Editing a nanobody against a chemoreceptor zinc-binding protein

Target, a chemoreceptor zinc-binding protein from Pseudomonadota: MSAFFFQRINDHIQYLNRLQRALDKAEDFTCSTCHECKLGIWFDQEGKDEVTACGMDPQALAEPHTAFHDACFRALECRHAGDAAGERAAITEMYKHSNTLINLLMELDKAGQAKK

Starting nanobody, numbered sequentially along the chain like the target: QVQLVESGGGLVQAGGSLRLSCAVSGRRLGIVSNGWFRQAPGKEREFVATIKWSDDSQLYADSVKGRFTISRDTAKNMVFLQMNSLKIEDTALYYCAVIGREFNEEYNYFTYKLYWGQGTQVTVSS

Backbone model:
Amino acid sequence: MSAFFFQRINDHIQYLNRLQRALDKAEDFTCSTCHECKLGIWFDQEGKDEVTACGMDPQALAEPHTAFHDACFRALECRHAGDAAGERAAITEMYKHSNTLINLLMELDKAGQAKK
Amino acid sequence: QVQLVESGGGLVQAGGSLRLSCAVSGRRLGIVSNGWFRQAPGKEREFVATIKWSDDSQLYADSVKGRFTISRDTAKNMVFLQMNSLKIEDTALYYCAVIGREFNEEYNYFTYKLYWGQGTQVTVSS
């Protein structure tokens, strides 16, 4: 289902919004691994096969997704250590990887349309 | 502040038609894609249709293909859903969604954002 990837984008953006709210309010945030968020659960269960069916190597999606969550953990580590410059750099990497991930999901959505 | 306002819902008999509208207002938002979703009582929100802002390409859920048409007016930042041959199964709260790019001033970087409207009720009676 080609529209299915729009829902994957929604799942990721909702996670990013919760994180951004916590950052804006200086609240604690518990980072999940790339296997615990809604996008990751879908990917581990169904997404690898769906991505392959659209002509993309699932690793191409997994890499920026993992890098996003790794950057989230680094931002939190830097915050706890009082390293403001490190925290800012990690958050910038979070957004970079998030944009890469979203762009790939949009490509998958387009590829899925072509196969239908 | 970005806002989405849906309109056009209501009560209609099976076989009838409705046209939903979604107006996008607020900050400078680089709209990338618009979508319609729906949620019936006791069910999860499901995809209905999307349209890409750049090339007008459209996608529909199988359950509505041939009956619903998504369209847009880029000058007015509006998106529409023409719903024909309505069925009782189409009864739901219909949500407009927008993916856009906006500038994050704190990190000096463009990011993607997803915005949802409050929804407009469509009720199809027999």

All structures and binding outcomes here are computed predictions, not laboratory measurements.

Round 1. S33Q + K52R changed CDR1's Ser33, which grazed target Phe6, and CDR2's Lys52, which lay at the fringe of target Met106, Asp109 and Lys110. Predicted binding was improved, and this design became the parent for further edits. Gln33 rested against Phe6 and hydrogen-bonded to Asp109, while Arg52 lay against Lys110 despite their like charges. Longer side chains probably reached the target more easily, though neither edit was tried alone.

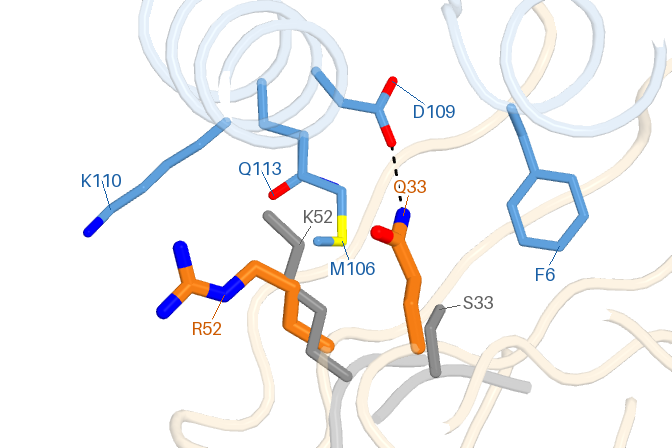
S33Q + K52R near target Phe6, Met106, Asp109 and Lys110, with old side chains gray, new ones orange and target residues blue. Each close-up shows one of several predicted models, with close polar atoms joined by dashes; some don't hold up in repeat predictions, and the text doesn't count them.

Round 2. Q58T shortened a CDR2 residue that only brushed target Gln113. Predicted binding was essentially unchanged, and the parent was kept. Thr58 made equally faint contact, suggesting that little depended on this side chain.

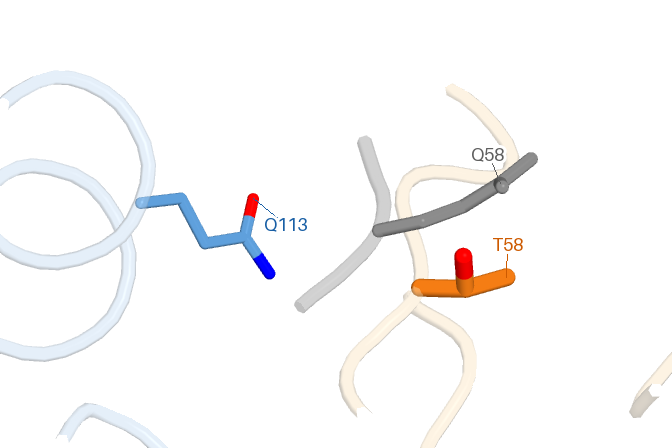
Q58T beside target Gln113.

Round 3. Y109V replaced a CDR3 tyrosine lying against target Tyr95 and Lys96. The variant was predicted to bind better and became the parent. Val109 touched the same residues, so the contacts alone did not explain the gain. A compact, branched side chain may have fitted against this helix more comfortably than a ring.

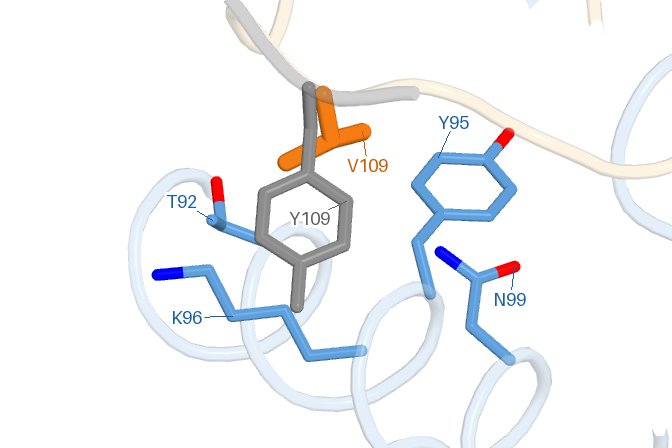
Y109V near target Thr92, Tyr95, Lys96 and Asn99.

Round 4. I99Y + E106D altered CDR3 at Ile99, which sat against target Phe6 and Ile9, and Glu106, which had a backbone hydrogen bond with target Arg88. Predicted binding was reduced, so both edits were dropped. Tyr99 kept Phe6 but traded Ile9 for Ile13 and Asn10, hydrogen-bonding to the latter, while the binder's Leu114 lost Asn10. Asp106 kept the backbone bond but lay near the like-charged target Asp24. Crowding by the ring or charge repulsion could have been responsible.

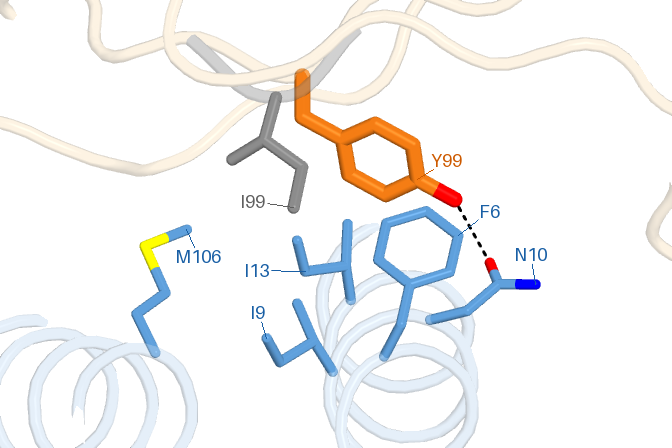
I99Y among target Phe6, Ile9, Asn10, Ile13 and Met106.

Round 5. Y107L removed a CDR3 ring that nestled against target Arg88, Ile91 and Tyr95. This design was predicted to bind far worse, and the parent stayed. Leu107 touched Thr92 and Tyr95 but missed Arg88 and Ile91, and the binder's Val109 also lost Tyr95. Tyrosine's broad, flat ring probably covered this patch in a way leucine could not.

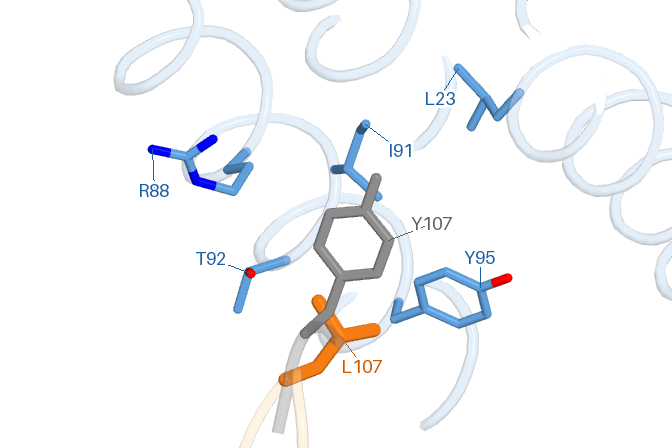
Y107L near target Arg88, Ile91, Thr92 and Tyr95.

Round 6. V109I + L114N changed two CDR3 residues: Val109, against target Tyr95 and Lys96, and Leu114, against target Phe6, Asn10 and Ile13. With predicted binding about the same, neither edit was kept. Ile109 retained valine's partners. Asn114 held on to Ile13, gave up Phe6 and hydrogen-bonded to target Asn10 and Asn17. The new polar bonds may simply have offset the lost hydrophobic contact.

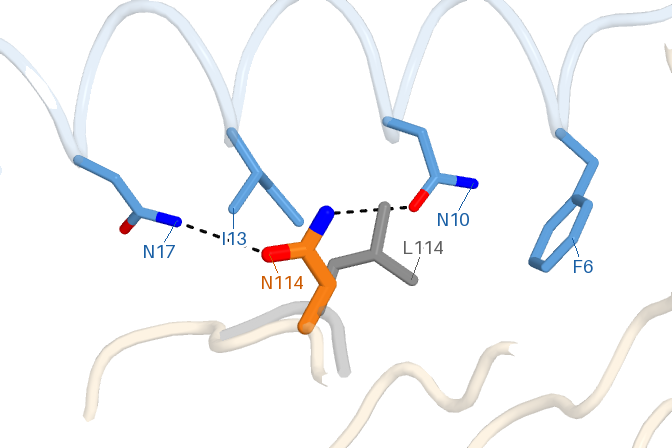
L114N near target Phe6, Asn10, Ile13 and Asn17.

Round 7. Y107D + Y112I replaced two CDR3 tyrosines. Tyr107 lay against target Arg88, Ile91 and Tyr95, while Tyr112 covered target Asn99, Ile102, Asn103 and Met106 and hydrogen-bonded to Asn103. Predicted binding was greatly reduced, and the variant was discarded. It could not be placed reliably on the target, so no new contacts could be read. Losing both rings probably removed major anchors, though their separate shares were unknown.

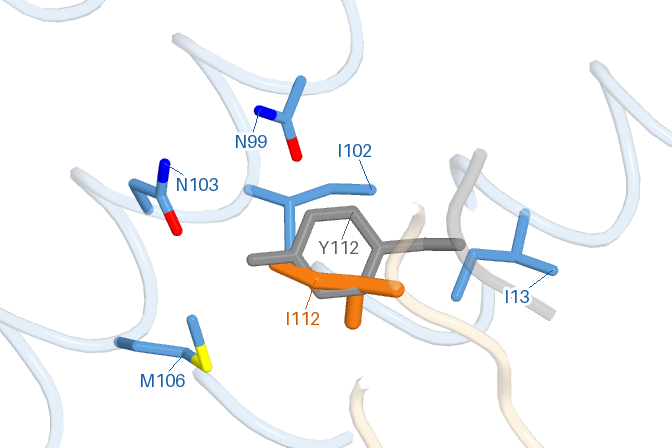
Y112I with target Ile13, Asn99, Ile102, Asn103 and Met106.

Round 8. D55N + F110P changed CDR2's Asp55, which formed a salt bridge with target Lys110, and CDR3's Phe110, which had a backbone hydrogen bond with target Asn99. The pair was predicted to bind worse and was not carried forward. Neutral Asn55 made no lasting contact, whereas Pro110 preserved the backbone bond. The missing salt bridge was a plausible cause, although proline may also have strained the loop.

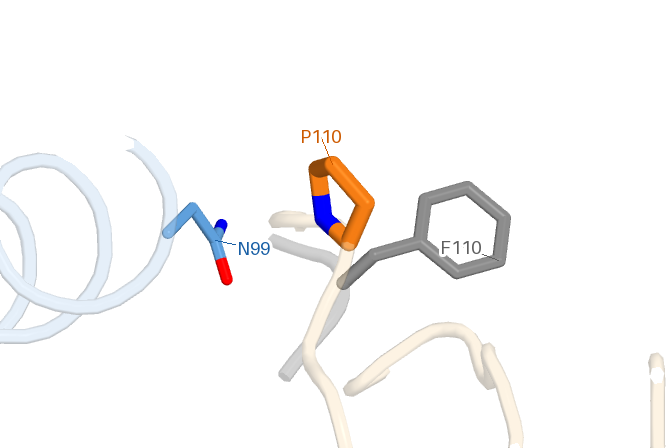
F110P beside target Asn99.

Round 9. T111V + L114I edited CDR3 at Thr111, next to target Tyr95, and Leu114, against target Phe6, Asn10 and Ile13. Predicted binding improved, making this the new parent. Both new residues kept their predecessors' partners, so any explanation lay in finer detail. Valine replaces threonine's hydroxyl with a methyl, which may have suited the Tyr95 ring, and isoleucine's different branching may have fitted more snugly. Neither edit could be credited alone.

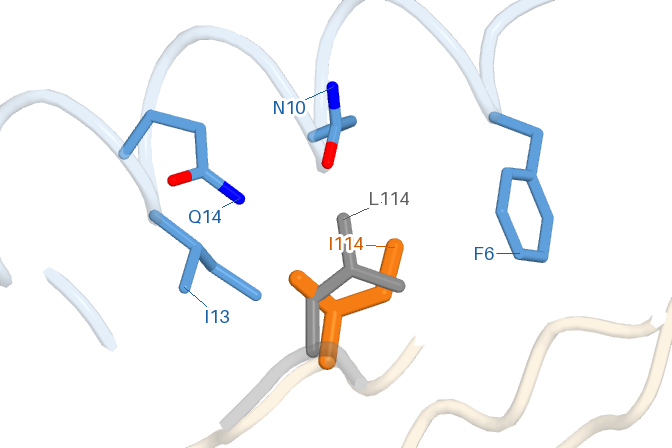
L114I near target Phe6, Asn10, Ile13 and Gln14.

Round 10. V32K + K113G changed CDR1's Val32, which touched target Met106, and CDR3's Lys113, which skimmed target Ile13, Asn17 and Gln20. The edits left predicted binding roughly unchanged, and the parent was retained. Lys32 still touched Met106, perhaps through its hydrocarbon stem, although the binder's Ile99 lost that contact. Gly113 only brushed Ile13, and the lysine it replaced had probably contributed little.

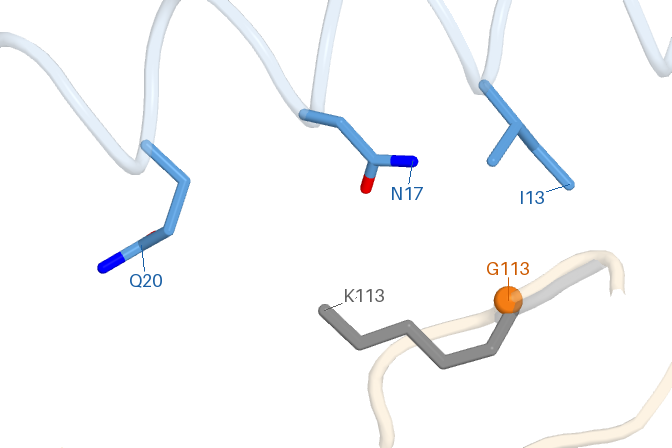
K113G near target Ile13, Asn17 and Gln20.

Round 11. V109F put a ring in place of CDR3's Val109, which in this parent touched target Tyr95. Predicted binding was reduced, so valine stayed. Phe109 reached target Lys96 as well as Tyr95, just as the original tyrosine had. Together with round 3, this suggested that aromatic bulk fitted poorly here, even when it touched more of the target.

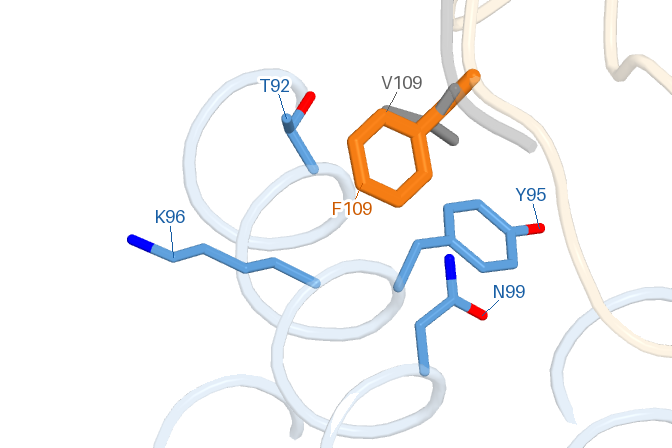
V109F near target Thr92, Tyr95, Lys96 and Asn99.

Round 12. E102F + Y107L combined edits at CDR3's Glu102, which had no persistent target contact, and Tyr107, against target Arg88, Ile91 and Tyr95. The result was predicted to bind much worse and was set aside. Phe102 found no stable partner either, and Leu107 kept Arg88 and Tyr95 but again missed Ile91. Since Y107L alone had caused a similarly large drop, the lost ring was the likely reason.

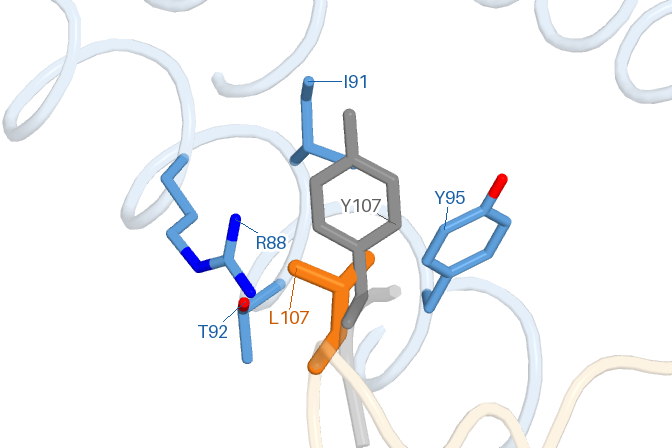
Y107L with target Arg88, Ile91, Thr92 and Tyr95.

Round 13. I99L + V109F changed CDR3's Ile99, now against target Phe6, Ile9 and Met106, and Val109, against target Tyr95. Predicted binding was reduced, and the parent stood. Leu99 kept isoleucine's partners and Phe109 added target Lys96, while the binder's Asp55 lost its salt bridge with target Lys110. Given round 11, V109F may have been enough to explain the decline.

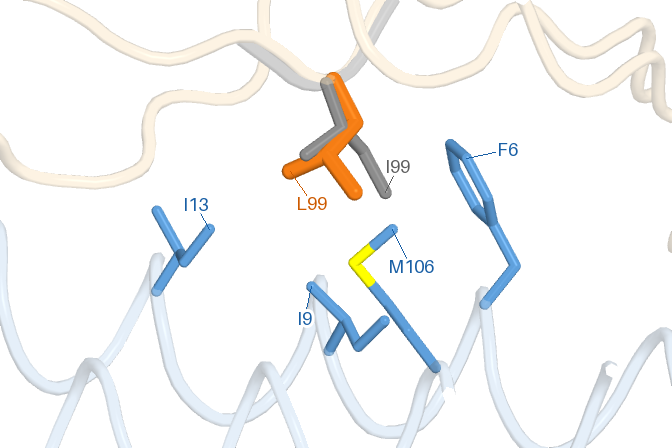
I99L among target Phe6, Ile9, Ile13 and Met106.

Round 14. Y112V + I114L altered CDR3's Tyr112, which lay across target Asn99, Ile102 and Met106 and hydrogen-bonded to Asn103, and Ile114, against target Phe6, Asn10 and Ile13. This variant was predicted to bind worse, so neither edit was adopted. Val112 still touched Asn99 and Ile102 and gained a backbone hydrogen bond with Asn99, but lost Asn103 and Met106. Leu114 added target Ile9, while the binder's Gln33 and Thr50 lost Phe6. Valine was probably too short to stand in for tyrosine, though undoing L114I may also have mattered.

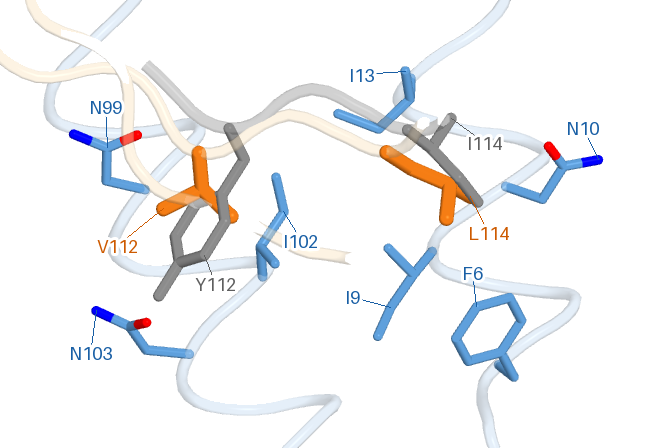
Y112V + I114L near target Phe6, Ile9, Asn10, Ile13, Asn99, Ile102 and Asn103.

Round 15. Q58T + I99L changed CDR2's Gln58, which in this parent had a backbone hydrogen bond with target Gln113, and CDR3's Ile99, against target Phe6, Ile9 and Met106. Predicted binding was about level with the parent, which was kept. Thr58 only grazed Gln113, and Leu99 preserved isoleucine's contacts. The hydrogen bond seemed dispensable, and the hydrophobic site appeared to accept either isomer.

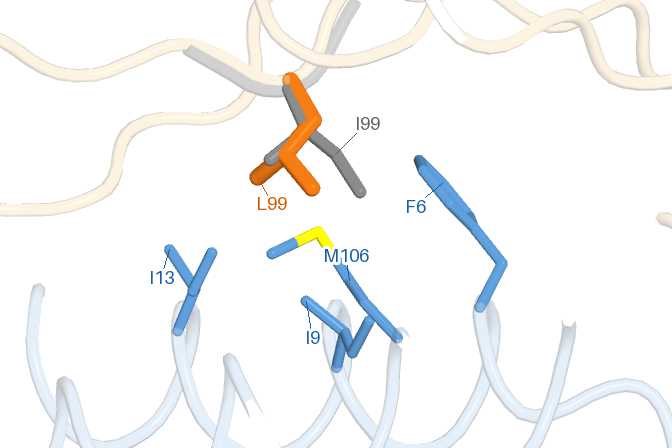
I99L with target Phe6, Ile9, Ile13 and Met106.

The best design came from round 9 and carried S33Q + K52R + Y109V + T111V + L114I. Its modelled interface was confident, and it was predicted to bind far better than the starting nanobody.

Final sequence: QVQLVESGGGLVQAGGSLRLSCAVSGRRLGIVQNGWFRQAPGKEREFVATIRWSDDSQLYADSVKGRFTISRDTAKNMVFLQMNSLKIEDTALYYCAVIGREFNEEYNVFVYKIYWGQGTQVTVSS

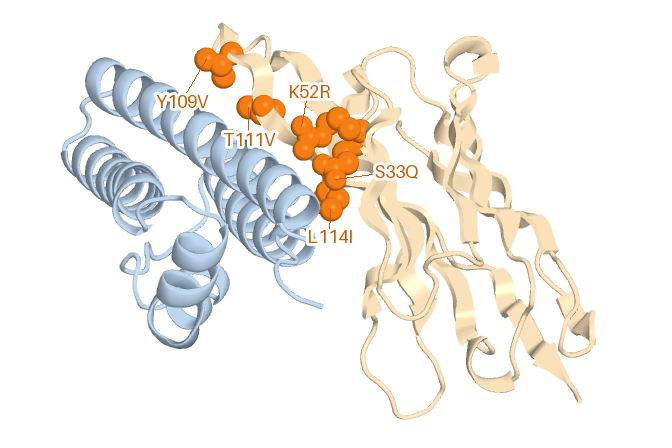
The whole final complex, with the target pale blue, the binder pale orange and side chains that differ from the start as orange spheres.

Against this largely helical site, the predictions favored two aromatic anchors in the binder's CDR3. The clearest was Tyr107, against target Arg88, Ile91 and Tyr95. Tyr112, spanning target Asn99, Ile102 and Met106 and bonding to Asn103, also appeared important, though it was never edited alone. Between them, the predictions favored compact, branched residues beside target Tyr95: valine at binder position 109 and, less certainly, at 111.

Around target Phe6, Ile9 and Ile13, the favored design used aliphatic Ile99 and Ile114, with its Phe37, Thr50 and Trp116 helping to surround Phe6. Its longer polar residues, Gln33 and Arg52, reached target Phe6 and the Met106 backbone, and its Asp55 and Asp62 paired with target Lys110 and Lys116. Binder positions 32, 58 and 113 seemed tolerant of the edits tried.

The predictions argued most directly against giving up the binder's ring at 107 or placing one at 109. On the weaker evidence of paired edits, they also disfavored shrinking Tyr112, putting tyrosine at 99 and neutralizing Asp55.